Sequence changes in a minibinder against a gamma-glutamylcyclotransferase family protein

The target is a gamma-glutamylcyclotransferase family protein from an unclassified Mucilaginibacter.

Target sequence, possibly a single domain of the protein: MAYLFVYGTLLNDIGHQIVGSIAAKMQLGDHGQTSGALYDLGEYPALVETGNNADTVKGEVYIVTDAQMVFDILDEYEGVNDSPALYSRELKPVTLSGGQVVDCWVYVYQQPIEEHHLKIQGGDYITHRNSNINGI

Starting binder sequence: MTALEELKEFVKRLAKEHNFPKKEKVRFRLMFEEAKEIPDEELRRKLEKFQKRAAKDNNFIKQFRDVLRE

Predicted complex (target, then binder):
């Protein structure tokens, strides 16, 4: 059994048919947070490793029962197998809502952050995106 | 026109026709950097394969990535 930390809108973004295929293999287990800086890339977020512990990213932890199937699909969507890769799938410690720490798979952005990309203070993409939708 | 220039124009048309998400546009841009290292005549043959596959299958990223790796 594997754990996946989701900090963006991944399940909405990959389309209804693909979500149907993997949703039966994924169950929301908890909310959590992990280290990293979060950026808005203008339709999708990027978690970037910074080497410091000052920044955190908030998200959801899913329990994955068919890891090979689920990650084959998600790795393709996230460009893990591209050359160069868009994201890498990395195992990171995630602090759960009760304080327990578990290792979760996380998609970590592999390309440079550009000057126009907005850092999301507080590391909460969903709140950030909802605020921007309401401001349009 | 070089094969790389033709490739970029072809993908630009696909992006308009199929309304590529931003992530897909970025993935193509990154692959264009890889394609720069391919000699023009070889890239032209790969572009022709890609165009044929793209006419049949809308998984454009996978089709182009596969062609680059052949």
């Amino acid at each position: 059994m594997a754990y996946l930390f989701v900090y963006g809108t991944l399940l909405n973004d990959i389309g209804h048919q693909i979500v149907g295929s993997i949703a039966a293999k994924m169950q929301l287990g908890d909310h959590g947070q992990t280290s990293g800086a979060l950026y808005d890339l203008g339709e999708y977020p990027a978690l970037v490793e910074t080497g410091n512990n000052a920044d955190t990213v908030k998200g959801e932890v899913y329990i994955v029962t068919d890891a090979q199937m689920v990650f084959d699909i998600l790795d393709e969507y996230e460009g893990v197998n591209d050359s160069p890769a868009l994201y890498s799938r990395e195992l990171k410690p995630v602090t759960l809502s009760g304080g327990q720490v578990v290792d979760c798979w996380v998609y970590v952005y592999q390309q440079p952050i550009e000057e126009h990309h907005l850092k999301i203070q507080g590391g909460d993409y969903i709140t950030h995106r909802n605020s921007n939708i309401n401001g349009i | 026109m070089t094969a790389l220039e033709e490739l970029k124009e072809f993908v630009k048309r696909l992006a308009k026709e199929h309304n590529f998400p931003k992530k897909e546009k970025v993935r193509f841009r990154l692959m264009f950097e890889e394609a720069k290292e391919i000699p023009d005549e070889e890239l032209r043959r790969k572009l022709e394969k890609f165009q044929k596959r793209a006419a049949k299958d809308n998984n454009f990223i996978k089709q182009f990535r596969d062609v680059l790796r052949e």

All structures and outcomes here are computed by a structure prediction model, and none has been measured in an assay.

1. What happens when the binder takes K22I and K23M together? In its second helix, Lys22 hydrogen-bonds to the target's Leu41 backbone and Glu43 and rests against Glu43 and Tyr44. Lys23 lies against the target's Tyr44, Tyr77 and Leu86 and forms a salt bridge with Glu78. Predicted affinity falls sharply, and the variant cannot be placed reliably on the target. Hydrophobic side chains probably cannot replace the lysines' polar bonds, though either swap could be responsible.

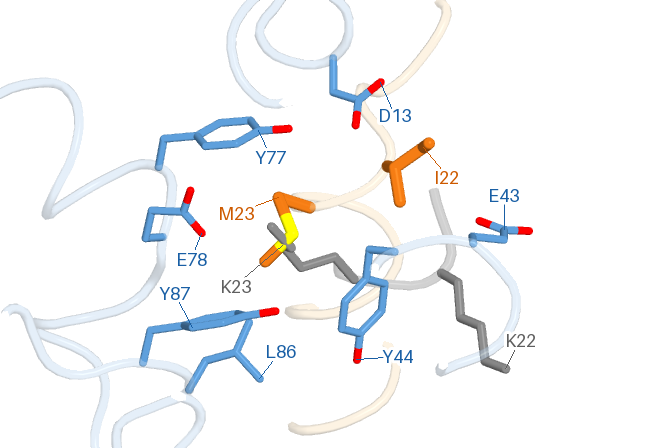
K22I and K23M near the target's Glu43, Tyr44, Tyr77 and Glu78, with old side chains gray, new ones orange and target residues blue. The close-ups each come from a single predicted structure, whose polar contacts are dashed; some don't hold up in repeat predictions, and the text doesn't count them.

2. How does the pair K23R and R27L fare? Binder Lys23 pairs with the target's Glu78, while Arg27 forms salt bridges with Glu76 and Asp82, hydrogen-bonds to the Glu76 backbone and lies against Gly79 and Leu86. Predicted affinity falls a long way, leaving no dependable binding arrangement. Leucine's lack of charge beside an acidic patch is a likely cause, but the bulkier Arg23 may contribute.

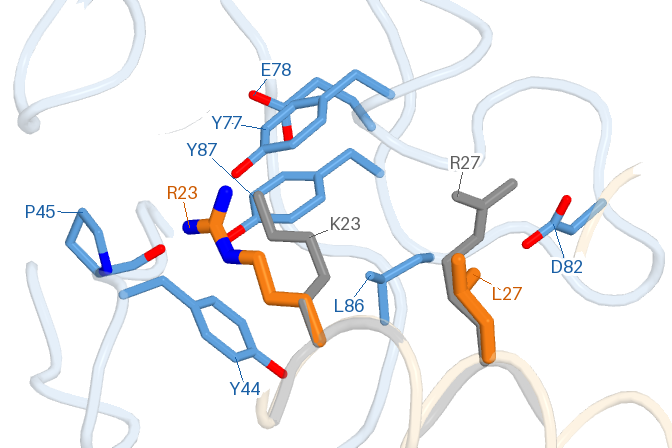
K23R and R27L laid onto the parent's pose, near the target's Tyr77, Glu78, Asp82 and Leu86.

3. What does K22Q do alone? Binder Lys22 sits against the target's Glu43 and Tyr44, bonding to the Leu41 backbone and, through its own backbone, to Glu43. Predicted affinity rises, and this variant becomes the parent sequence. Gln22 keeps those contacts and adds a hydrogen bond to the Glu43 backbone. Its amide can both donate and accept hydrogen bonds, which may suit this exposed loop backbone better than a charge does.

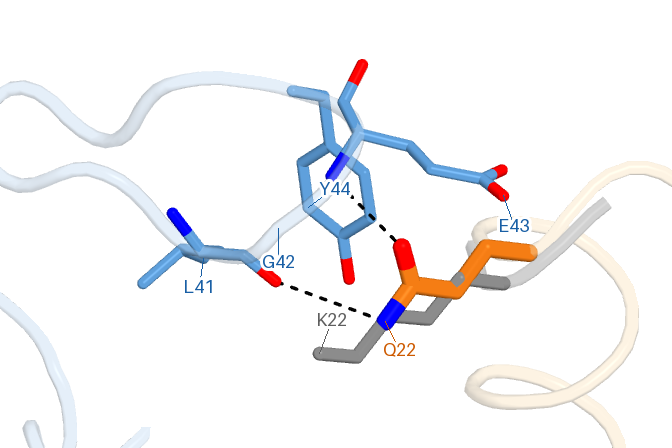
K22Q beside the target's Leu41, Gly42, Glu43 and Tyr44.

4. What follows from E34P, further along the second helix? Binder Glu34 only grazes the target's Ser83. The result is a rise in predicted affinity, so the swap joins the parent sequence. Pro34 lightly touches Ser83 and Pro84, and binder Arg69 gains a hydrogen bond to Ser83. Proline usually disrupts helices, but here it may reshape this stretch to suit the target loop, while also removing a negative charge near an acidic surface.

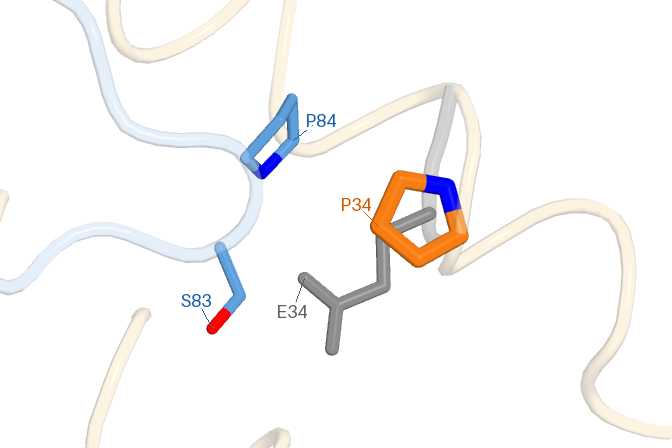
E34P beside the target's Ser83 and Pro84.

5. Does M31L change anything? Binder Met31, also in the second helix, makes only glancing contact with the target's Ser83. Predicted affinity falls steeply. Leu31 touches Ser83 just as lightly, but binder Gln22 loses its bond to the target's Leu41 backbone. Branched leucine might shift how the helix sits, although the local contacts do not explain so large an effect.

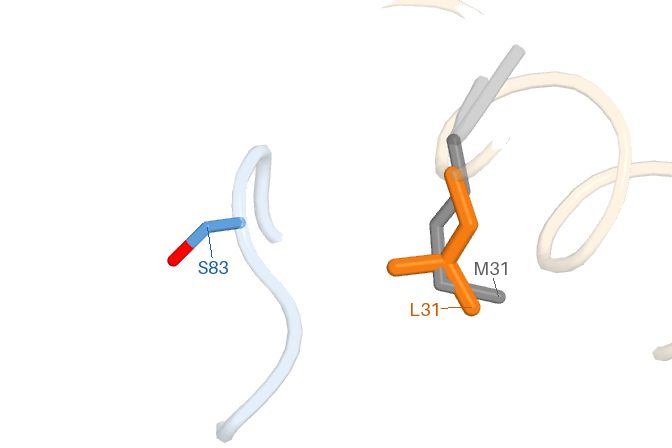
M31L beside the target's Ser83.

6. What is the effect of R69N in the binder's fourth helix? Arg69 hydrogen-bonds to the target's Asn81 backbone and to Ser83. With this swap, predicted affinity falls. Asn69 holds no lasting contact with the target. Asparagine can form hydrogen bonds too, but it is probably too short to reach this loop.

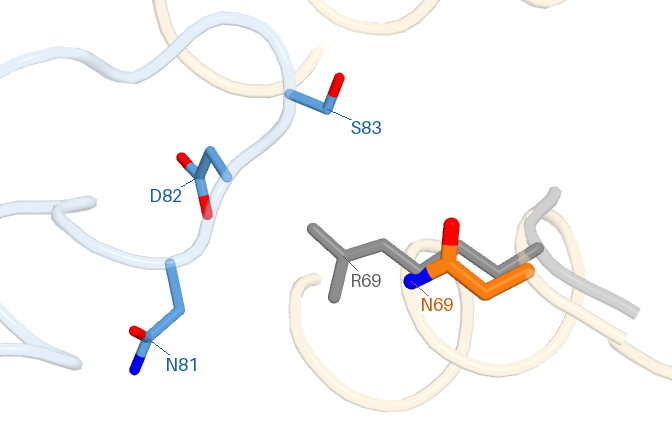
R69N near the target's Asn81, Asp82 and Ser83.

7. How does the design respond to L30F? Binder Leu30 nestles against the target's Pro84 and Gln111. There is a large fall in predicted affinity, and the position of the binder becomes uncertain. Both side chains are hydrophobic, so shape is the likely issue: a broad, rigid ring may not fit the space that leucine fills.

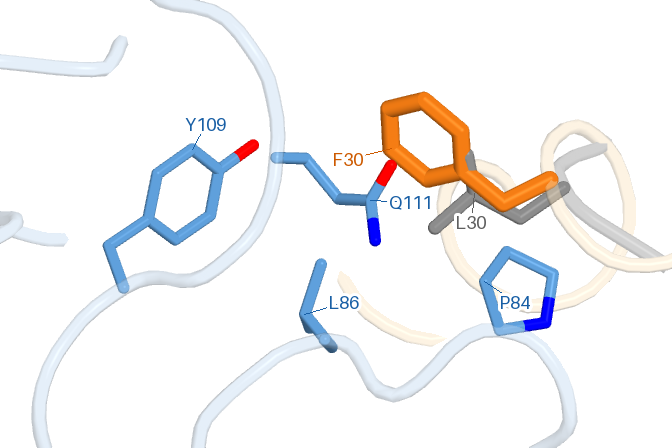
L30F near the target's Pro84, Leu86, Tyr109 and Gln111.

8. Where does R65K lead? Arg65, in the binder's fourth helix, forms salt bridges with the target's Glu76 and Asp82. Predicted affinity falls. Lys65 keeps the salt bridges, yet binder Gln22 loses its bond to the target's Leu41 backbone, and binder Arg69 lets go of Asn81 and Ser83. Arginine's longer reach and flat charged group may hold the binder at an angle that lysine cannot maintain.

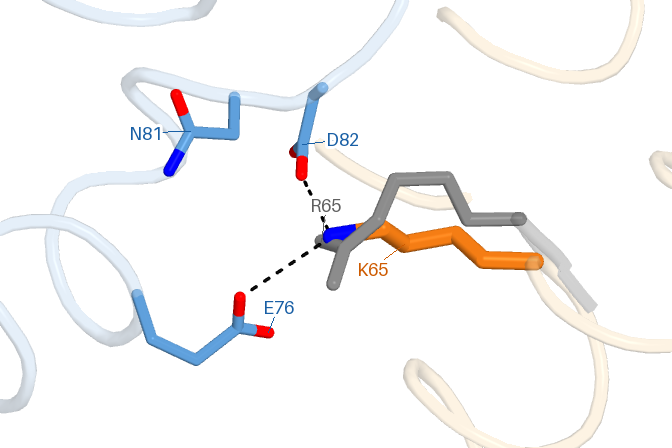
R65K near the target's Glu76, Asn81 and Asp82.

9. What comes of P21K? Binder Pro21 lies in the loop just before the second helix and merely brushes the target's Glu43. This variant's predicted affinity falls heavily. Lys21 finds no stable partner despite the acidic residues nearby. Since so little direct contact is lost, proline's rigidity may be what matters, positioning binder Gln22 and Lys23.

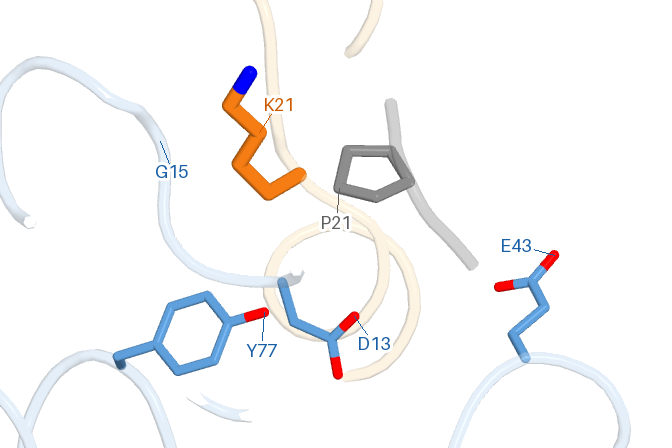
P21K near the target's Asp13, Gly15, Glu43 and Tyr77.

10. What does P34L bring? Binder Pro34 is in light contact with the target's Ser83 and Pro84. Predicted affinity falls by a wide margin. Leu34 presses more fully against both residues, but binder Gln22 loses its bond to the target's Leu41 backbone and its own backbone bond to Glu43. Extra bulk at one end of the helix may tip the other end out of place, so more local contact need not help.

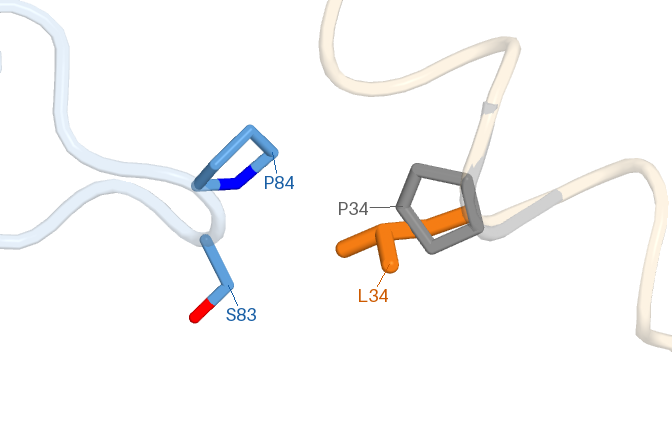
P34L beside the target's Ser83 and Pro84.

11. How do E24Q and M31L behave together? Binder Glu24 has no regular contact with the target, and Met31 skims the target's Ser83. Predicted affinity falls, though by less than with M31L alone. Gln24 also stays clear of the target, while Leu31 brushes Asp82 and Ser83. Removing a negative charge may offset some of leucine's cost near this acidic surface, but no direct contact accounts for the difference.

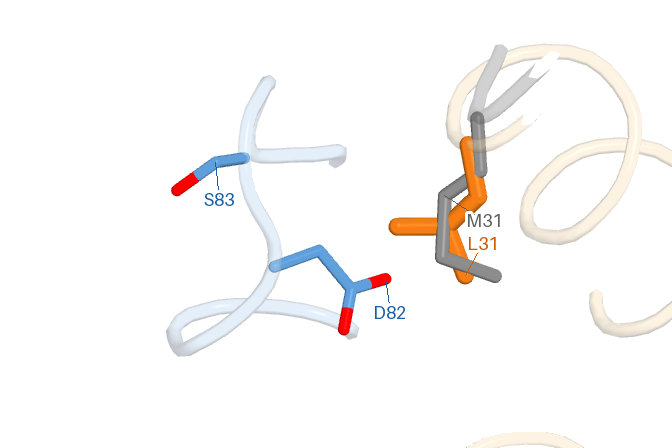
M31L beside the target's Asp82 and Ser83.

12. What happens with P21S? The binder's loop residue Pro21 has only its faint contact with the target's Glu43. Predicted affinity falls drastically, and no trustworthy complex emerges. Small, neutral serine and long, charged lysine both do poorly here, which suggests that the loop depends on proline's constrained backbone.

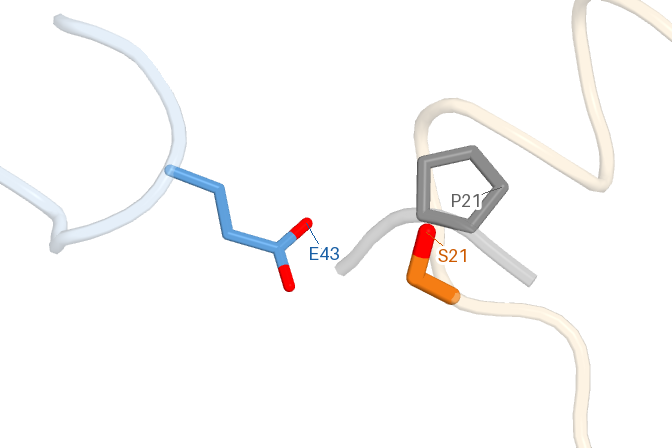
P21S near the target's Glu43.

13. What results from combining R27H and L30M? Binder Arg27 pairs with the target's Glu76 and Asp82, and Leu30 lies against Pro84 and Gln111. The fall in predicted affinity is large, with no clear placement for the binder. Histidine is shorter than arginine and mostly uncharged at neutral pH, so it probably cannot sustain the salt bridges. Methionine's share of the effect cannot be separated out.

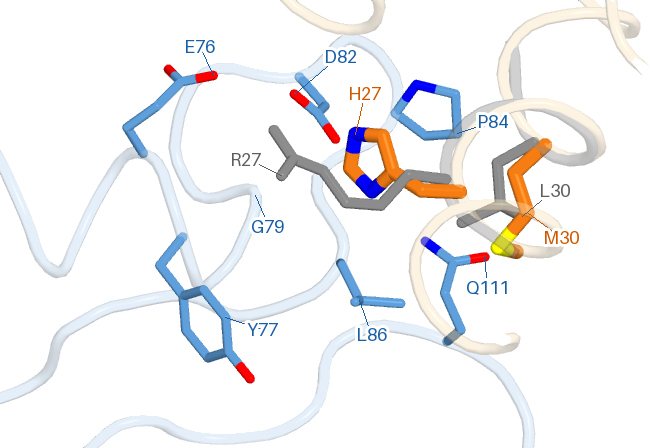
R27H and L30M laid onto the parent's pose, near the target's Glu76, Asp82, Pro84 and Gln111.

14. How does a variant with R27W and K62N compare? Binder Arg27 sits between the target's Glu76 and Asp82, and Lys62, in the fourth helix, just reaches Glu76. Predicted affinity falls far below that of the parent sequence, and the modelled complex is unreliable. Tryptophan offers bulk without charge, a likely mismatch for these acids. The swaps each remove a positive charge, however, and both may matter.

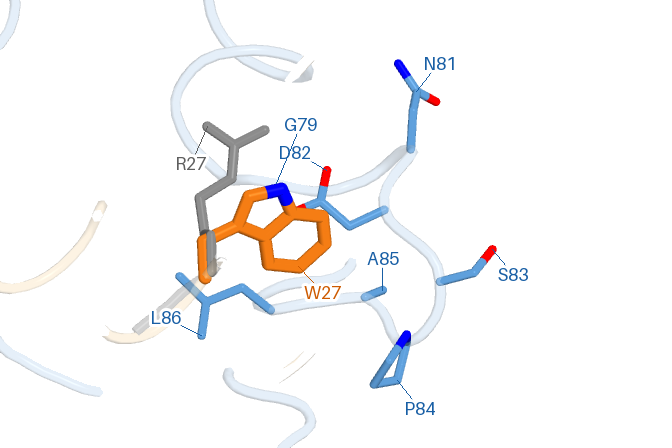
R27W laid onto the parent's pose, near the target's Gly79, Asp82, Pro84 and Leu86.

15. What does R27I do by itself? Besides its bonds to the target's Glu76 and Asp82, binder Arg27 rests on Gly79 and Leu86. Predicted affinity falls severely, and the model finds no convincing way to dock the binder. This variant isolates position 27. Isoleucine could in principle pack against Leu86, so the loss of arginine's charge and hydrogen bonding is the likely cause.

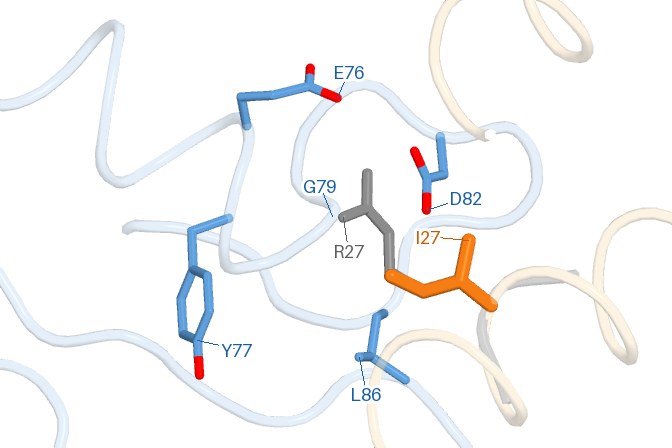
R27I laid onto the parent's pose, near the target's Glu76, Gly79, Asp82 and Leu86.

16. And what of R27V? This puts a small branched residue where binder Arg27 reaches the target's Glu76 and Asp82. Predicted affinity falls greatly, again without a dependable arrangement. Every replacement tried here, small or large, lacks arginine's full positive charge, which points to the salt bridges more than to crowding.

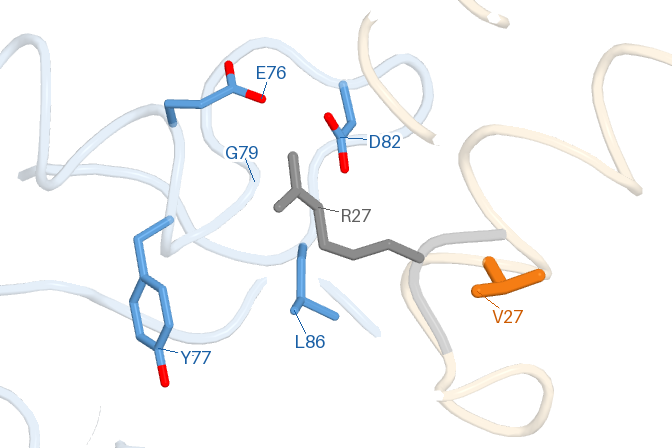
R27V laid onto the parent's pose, near the target's Glu76, Gly79, Asp82 and Leu86.

17. What do K25R and R44Q do as a pair? Neither Lys25, in the binder's second helix, nor Arg44, in its third, has a persistent contact with the target. Predicted affinity rises, and both swaps enter the parent sequence. Arg25 now lightly touches the target's Glu43, while binder Gln44 remains out of contact. Arginine's reach toward that acid is a plausible reason, but the contact is faint and neither swap is tested alone.

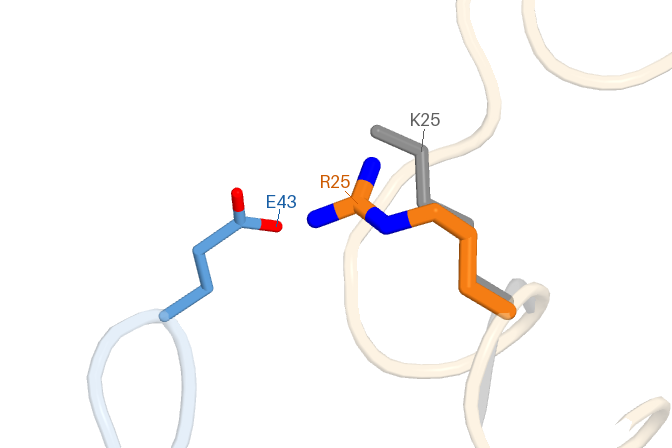
K25R near the target's Glu43.

18. How does V26F turn out? Binder Val26, in the second helix, grazes the target's Tyr44 and Leu86. A steep fall in predicted affinity follows. Phe26 packs against Leu86 and Gln111 but no longer touches Tyr44, and binder Arg65 gains contact with the target's Asn81. The added contacts do not explain the loss, though the ring may wedge the helix away from its best fit.

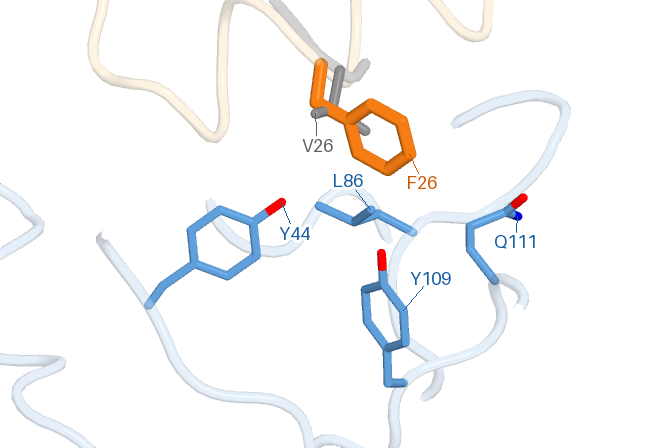
V26F among the target's Tyr44, Leu86, Tyr109 and Gln111.

19. What is the result of V26D with P39E? Binder Val26 only brushes the target's Tyr44 and Leu86, and Pro39 sits in a binder loop with no lasting target contact. Predicted affinity rises, and both swaps are kept. Asp26 lies against the target's Tyr44 and hydrogen-bonds to it, binder Leu30 gains contact with Leu86, and Glu39 stays off the interface. A compact acceptor for the tyrosine hydroxyl may suit this spot better than a bulky ring, although P39E could also contribute.

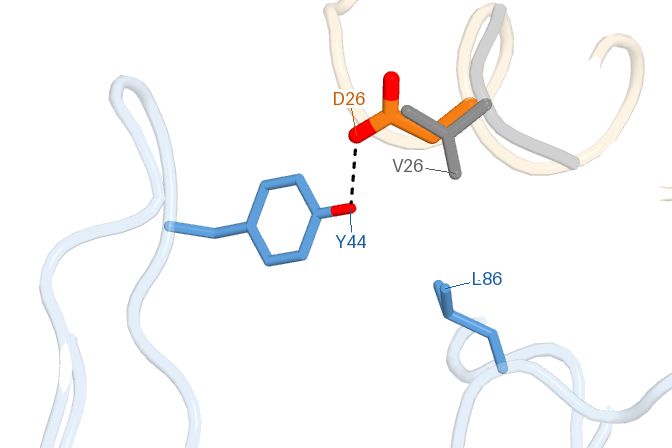
V26D beside the target's Tyr44 and Leu86.

Variant 19 is the best design overall, carrying K22Q, K25R, V26D, E34P, P39E and R44Q. Its predicted affinity is far above that of the starting binder, and its interface is modelled with confidence. In this complex, binder Arg25 forms a salt bridge with the target's Glu43, and Pro34 rests against the target's Pro84.

Final binder sequence: MTALEELKEFVKRLAKEHNFPQKERDRFRLMFEPAKEIEDEELQRKLEKFQKRAAKDNNFIKQFRDVLRE

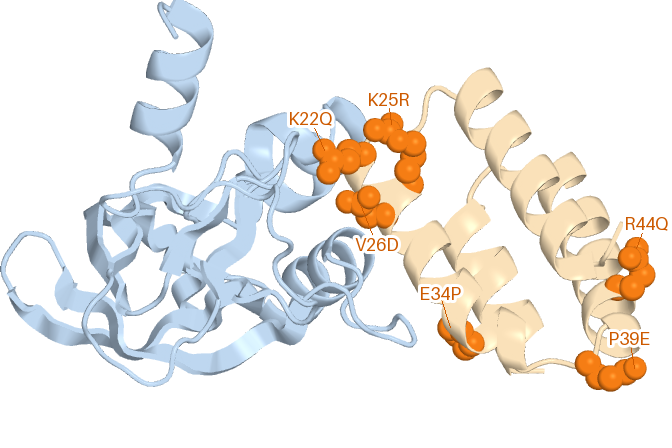
The whole final complex, with the target pale blue, the binder pale orange and the side chains that differ from the start shown as orange spheres.

The predictions favor a binder that meets this target's acidic residues with long, positive side chains from its second and fourth helices. Binder position 27 needs arginine to engage the target's Glu76 and Asp82, and at position 65 arginine serves those same acids better than lysine. Binder Arg69 supplies the reach to the target's Asn81 and Ser83. Binder Lys23, which pairs with the target's Glu78, is best retained, though it is only ever changed alongside another residue.

Along the target loop from Leu41 to Tyr44, the predictions favor polar partners. Glutamine at binder position 22 bonds to the loop backbone. Arginine at 25 faces the target's Glu43 and aspartate at 26 faces Tyr44, although the support for each comes from a paired swap. Near the target's Ser83, Pro84 and Leu86, the preferred binder residues are leucine at 30, methionine at 31 and proline at 34, while proline at 21 appears to set up the helix.

The changes to avoid are uncharged residues at binder position 27, phenylalanine at 26 or 30, leucine at 31 or 34, a short side chain at 69 and the loss of Pro21. Added packing appears to be a poor trade when it disturbs hydrogen bonds elsewhere along the interface.